Biochemist: The target is a GrpB family protein from an unclassified Rhizobacter: MPDTVDLVDYDARWPALFKAEQQAIRAALGPEIEACIVHIGSTAVPGLPAKPIIDILLIAPVTAQWPSFIEPLEGLGYAFWPDNPRRDRMFFVKGMPPYGSGRTHHVHVRVPADAQAELRFRDQLRAHPELAAQYVDVKRALAARYRDDREAYTEGKSRFIRELLAAACVDGA

The starting minibinder is: MRNYGEFFSSAFKFEDEELYEEAMDAFHDRLEKRYKGMSPEEQEKFKNNKEFTKELFESIVEEIKEDLKQ

Co-folded model of the target and the binder:
Amino acid sequence: MPDTVDLVDYDARWPALFKAEQQAIRAALGPEIEACIVHIGSTAVPGLPAKPIIDILLIAPVTAQWPSFIEPLEGLGYAFWPDNPRRDRMFFVKGMPPYGSGRTHHVHVRVPADAQAELRFRDQLRAHPELAAQYVDVKRALAARYRDDREAYTEGKSRFIRELLAAACVDGA
Amino acid sequence: MRNYGEFFSSAFKFEDEELYEEAMDAFHDRLEKRYKGMSPEEQEKFKNNKEFTKELFESIVEEIKEDLKQ
């Protein structure tokens, strides 16, 4: 399996790219849809090397409205990924051939309760540049060591995230 | 053009959510590389020829399945 850790240096244009897409999604969904649209993933952390894909979290508490997201997002160029049988979520991908030369944006639809860990992880990395640098080092080291064992690579990343979130929740939060 | 998300899901059955996510990511990456390497004539077939795109997707799935065995 190819190494999926193809990181580029942080691009200061990523926040503006997110903002432009956030505005387009808001306009496409309309005012009746109860949703928050937030920047997540590594491109949401200033200074952090990342794949140049803008990850967007669509936090939508009314799951009955979720099917109504498909047509508006397809109108913006997203492809809906319909089959994720283990999860209460939606996933959309923008930029794939033939409409572009590769992925530019992901939209992840979640209820508020399911969004919290991702938001806390992003916020910890935003607040602590040294932890962000450690995360990149961990990803690169795991990719180098476990190139032929994707399951071990994925578990190593998950462990780092769990340990970081556990430490962040101690005593006060 | 076929809905490659439905194609991927028909080709893979995963119990592990993170392994599913990694395979899905690999599918996207390989499709991007394959498309970038296509001649204009092949890119036109990708848009308009269902058998061409089916064979391409099947080839990518086979590569990923082989990688996952390691």

Where do they meet?

Structural biologist: Mainly at two target loops, one carrying W81 and D83, the other running from M96 to R103, with the strand residues F91 and V93 alongside. The binder's second helix supplies most of the contacts. All structures and outcomes here are computed, so they are plausible but untested.

Biochemist: What do E17->P and D25->E do to the binder?

Structural biologist: E17 lies against target R86 and pairs with R89, while D25 forms salt bridges to K51 and R103. Predicted affinity is essentially unchanged, so the parent stays. E25 keeps its partners; P17 gives up R89.

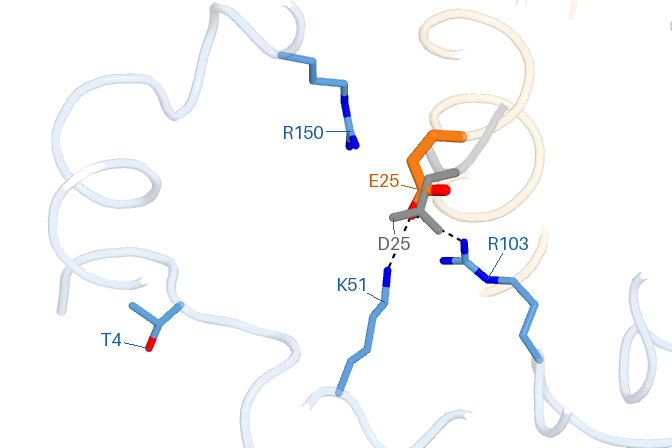
D25->E near target K51 and R103, with the old side chain gray, the new one orange and target residues blue. Dashes in these pictures mark polar contacts in a single prediction; the text counts only contacts that most of the models share.

Biochemist: And F14->L with H28->Y?

Structural biologist: F14 has no steady contact, whereas H28 sits against target W81, V93, M96 and R103. Predicted affinity falls. L14 grazes target P85, and Y28 keeps the histidine's neighbors, so the contacts leave the drop unexplained.

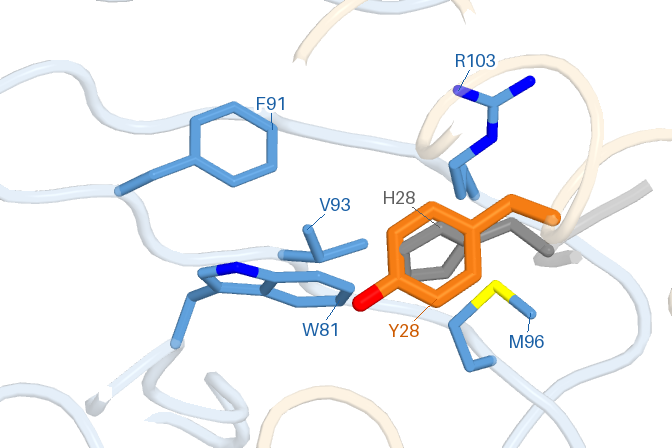
H28->Y among target W81, F91, V93, M96 and R103.

Biochemist: What about H28->M with K36->F?

Structural biologist: H28 occupies that same patch, and K36 has no lasting partner. Predicted affinity rises, making this mutant the parent. M28 additionally reaches target F91, and F36 rests on P97 and S101. Flexible, nonpolar methionine may fit the largely hydrophobic patch better than a ring, though either mutation could be responsible.

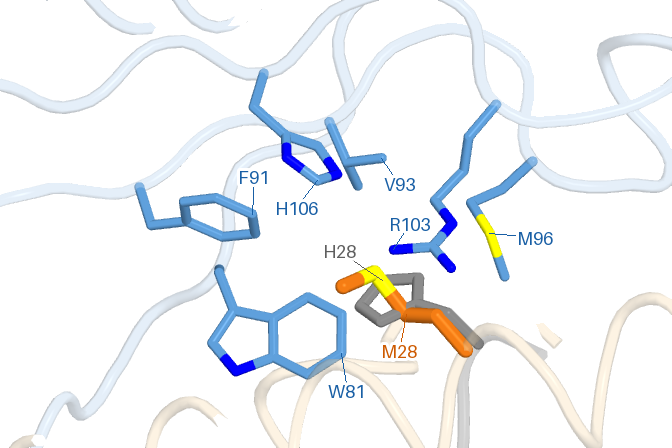
H28->M beside target W81, F91, V93 and M96.

Biochemist: How does D29->M with Y35->F fare?

Structural biologist: D29 pairs with target K51 and R103, though it is near the acidic D6. Y35 covers target P97 and P98. This mutant has lower predicted affinity. F35 keeps the prolines, but M29 only brushes target T4 and R103, so the lost salt bridges are the likelier cause.

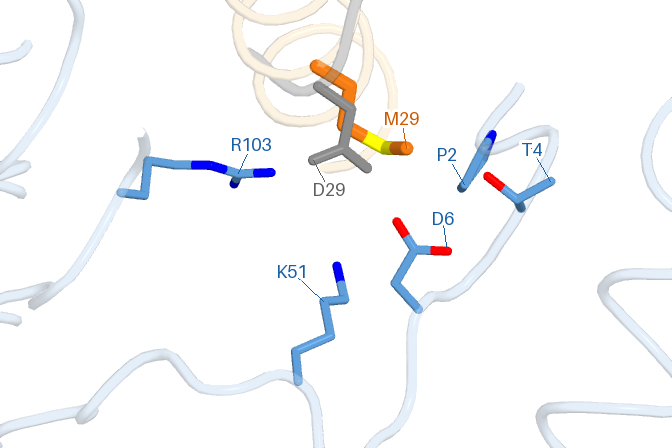
D29->M near target D6, K51 and R103.

Biochemist: Suppose we take E17->P with D29->N?

Structural biologist: In this parent, E17 pairs with target R89 and R110, and D29 with K51 and R103. Predicted affinity falls. P17 touches R86, and N29 hydrogen-bonds to R103, but neither can form a salt bridge. Both replacements of D29 suggest that its charge matters, though neither comes alone.

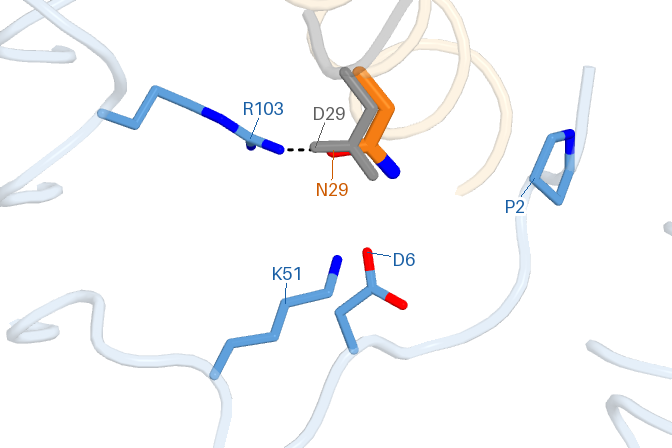
D29->N near target K51 and R103.

Biochemist: What happens with D16->A and D67->E?

Structural biologist: D16 has no steady partner, and D67 only grazes target D148. Predicted affinity holds level, and the parent is kept. A16 brushes target R86. E67 gains a salt bridge and a backbone hydrogen bond to target R150, but binder E22 loses its own bridge there, perhaps an even trade.

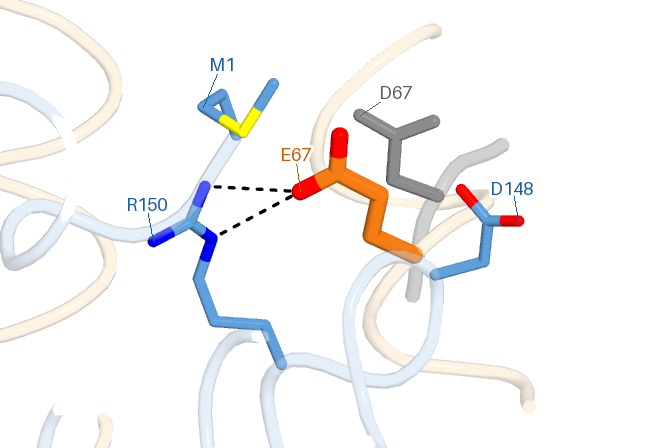
D67->E near target D148 and R150.

Biochemist: And S9->N with L68->M?

Structural biologist: S9 hydrogen-bonds to the backbone of target P82, while L68 hardly touches R150. There is no real change in predicted affinity, so neither is adopted. N9 also bonds to the backbone of target D83, and M68 has no stable contact. An added hydrogen bond may gain little where it just replaces one to water.

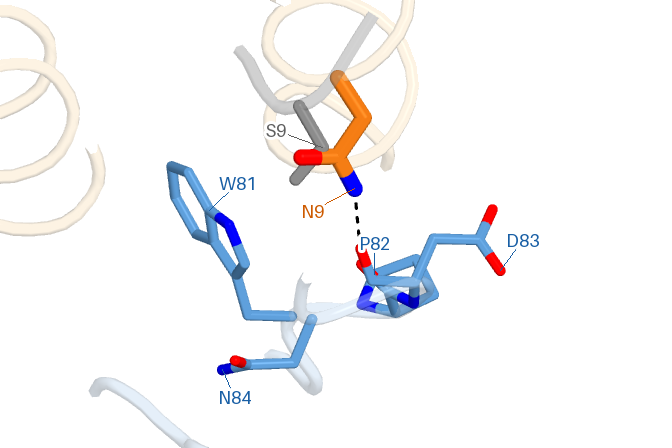
S9->N beside target P82 and D83.

Biochemist: What about R2->I with D25->E?

Structural biologist: R2 makes no steady contact; D25 bridges to target K51 and R103. Predicted affinity is higher, and both mutations enter the parent. I2 lies against target P98 and Y99, with a backbone hydrogen bond to Y99, and binder M1 settles on A79 and Y99. Since E25 keeps the same partners, a nonpolar anchor for the N-terminus is the more likely explanation.

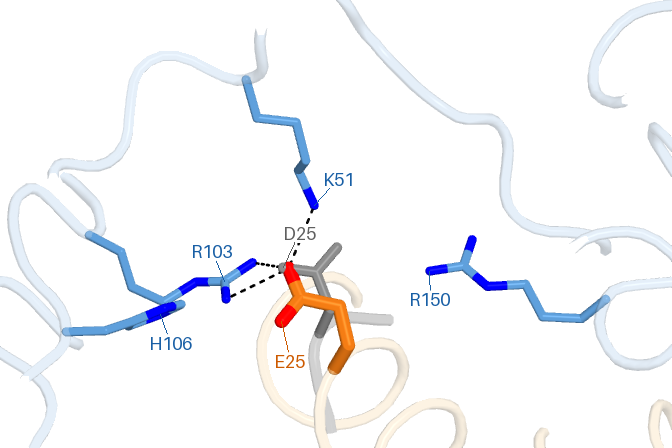
D25->E near target K51, R103 and R150.

Biochemist: Where do E21->L and F27->I lead?

Structural biologist: E21 lightly touches target R89, and F27 does the same to W81. Predicted affinity falls sharply. L21 has no steady partner, although I27 packs against W81. Binder S9 and Y20 lose their hydrogen bonds to the target's D83 backbone. Changed packing within the binder might disturb that fit, but the contacts don't clearly explain so large a loss.

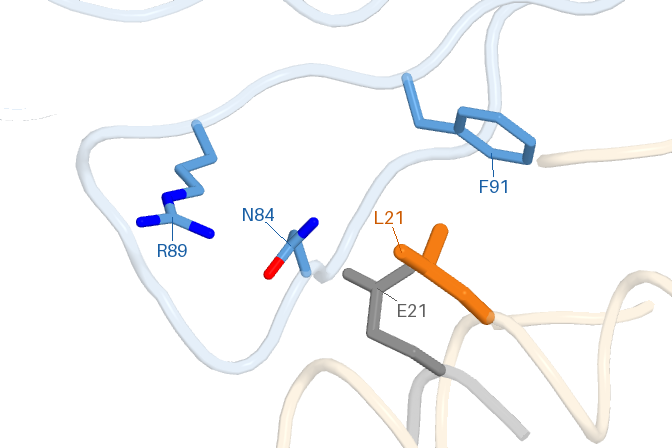
E21->L near target N84, R89 and F91.

Biochemist: And G5->F with F36->K?

Structural biologist: G5 skims target W81, P82 and D83, and F36 rests on P97 and S101. The result is lower predicted affinity. F5 contacts target F80, W81 and P82, while K36 just brushes S101. Binder I2 loses its hold on target Y99, so the added bulk may displace the N-terminus, though the lost ring at 36 could contribute.

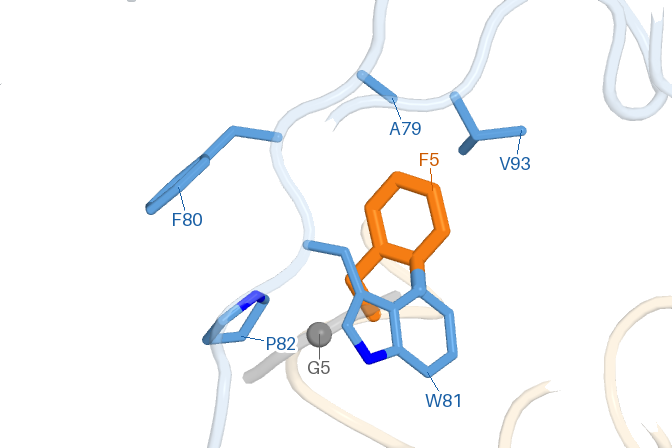
G5->F beside target F80, W81 and P82.

Biochemist: What do R30->Q and E32->G do?

Structural biologist: R30 bonds to the backbone of target M1 and pairs with D3. E32 lies along target M96 and P97 and holds R103 by both a salt bridge and a hydrogen bond to its backbone. Predicted affinity is far lower. Q30 has no steady partner, and G32 hardly touches the loop. Losing these anchors probably explains it, and glycine may also weaken the helix.

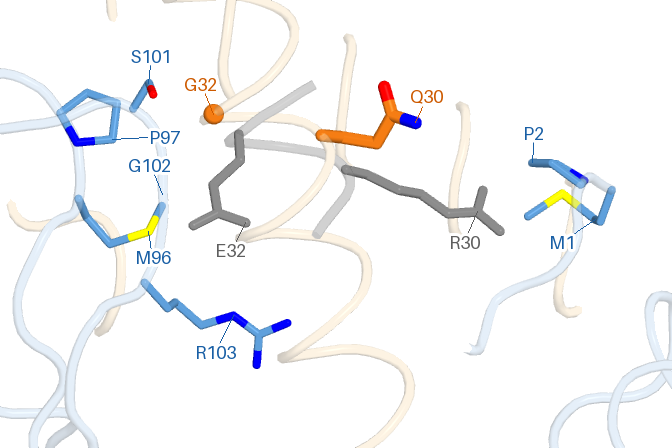
E32->G and R30->Q near target M1, M96, P97 and R103.

Biochemist: How about M1->E with E21->R?

Structural biologist: Binder M1 rests on target A79 and Y99, and E21 grazes R89. Predicted affinity falls. E1 barely reaches Y99, and R21 comes close to the target's positive R110. Lost nonpolar packing and charge repulsion are both plausible causes.

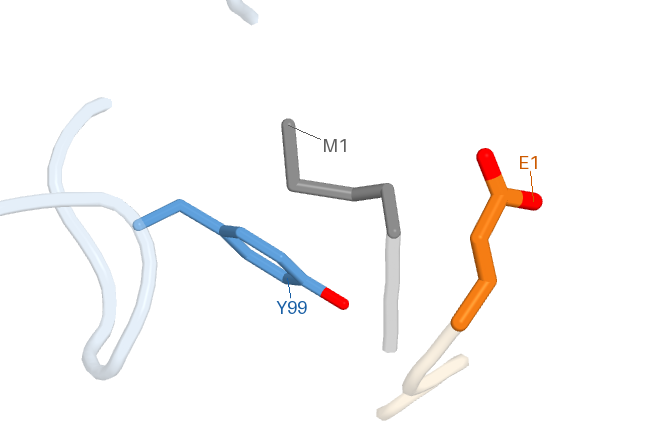
M1->E near target Y99, with the old binder laid onto the new pose.

Biochemist: And E18->Y with E32->D?

Structural biologist: E18 hydrogen-bonds to target S158 but sits near the like-charged E155. E32 grips the loop from M96 to R103. Here predicted affinity falls steeply. Y18 only brushes target T154 and E155. D32 keeps the R103 salt bridge but loses the backbone bond and the packing. Together with the glycine mutant, this suggests that position 32 needs length as well as charge.

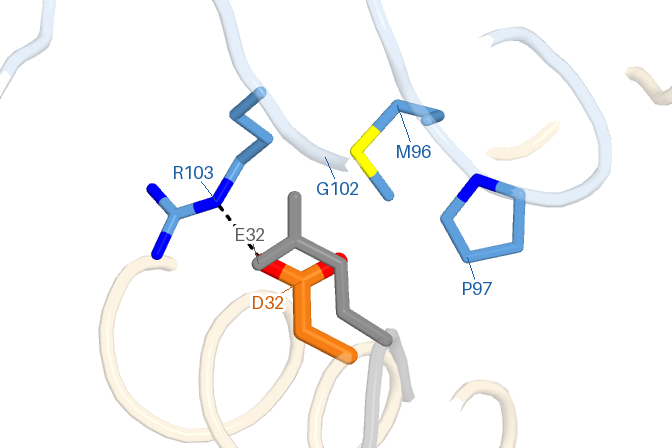
E32->D near target M96, P97 and R103.

Biochemist: What comes of Y20->W with F36->L?

Structural biologist: Y20 bonds to the backbone of target D83 and touches P85; F36 lies on P97 and S101. Predicted affinity rises, and this becomes the parent. W20 spreads across target D83, N84 and P85, while L36 has no steady contact. The broader ring probably supplies the gain, and phenylalanine at 36 appears dispensable.

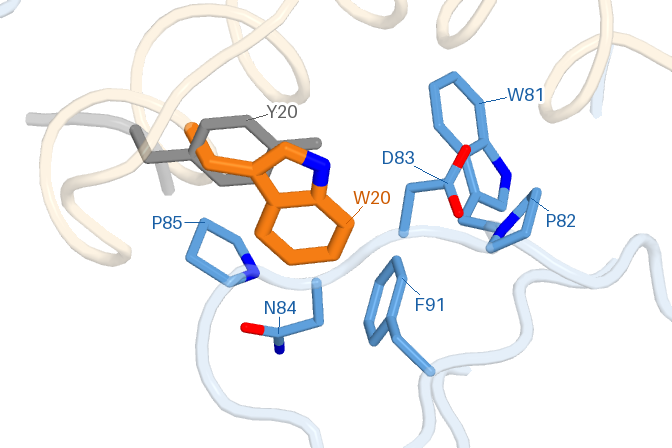
Y20->W against target D83, N84 and P85.

Biochemist: And E17->P with L36->F?

Structural biologist: E17 now hydrogen-bonds to target N84, lies against R86 and pairs with R89; L36 has no lasting partner. Predicted affinity is much lower. P17 touches target P85 and R86, and F36 meets G100 and S101. The lost polar contacts may be responsible, but proline was tolerated in the first mutant, so any cost seems to depend on context.

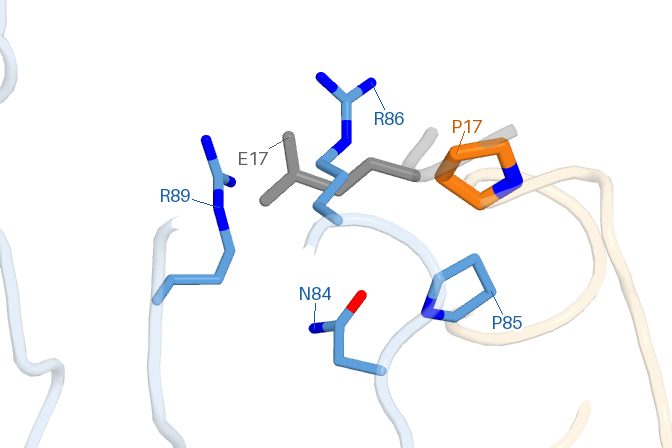
E17->P near target N84, P85, R86 and R89.

Biochemist: Which design is best overall?

Structural biologist: The parent carrying R2->I, Y20->W, D25->E, H28->M and K36->L. Its predicted affinity is far higher than the starting design's, and its interface is modelled with confidence: MINYGEFFSSAFKFEDEELWEEAMEAFMDRLEKRYLGMSPEEQEKFKNNKEFTKELFESIVEEIKEDLKQ

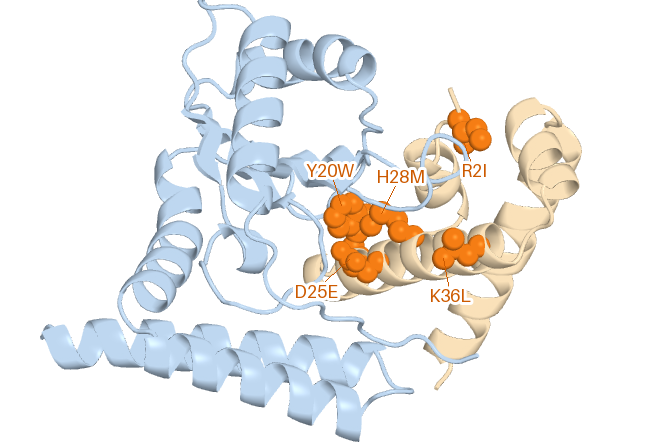
The final complex, with the target pale blue, the binder pale orange and side chains that differ from the start as orange spheres.

Biochemist: So what does this target want from a binder?

Structural biologist: The predictions favor nonpolar cover for target W81, F91, V93 and M96, supplied by binder Y4, F8, M24, F27, M28 and L31. They favor a broad aromatic ring at 20 against target D83 to P85, and hydrophobic residues at 1 and 2 by Y99, with binder Y35 and F46 on P97 and P98.

Around that core, they favor acids at 17, 25 and 29 facing target R89, R103 and K51, and a full-length glutamate at 32 for R103. They argue against shortening 32, neutralizing 29, adding bulk at 5, or placing tyrosine at 28, glutamate at 1, or leucine or arginine at 21. Proline at 17 is risky. Because the mutations come in pairs, each single-position preference remains an inference.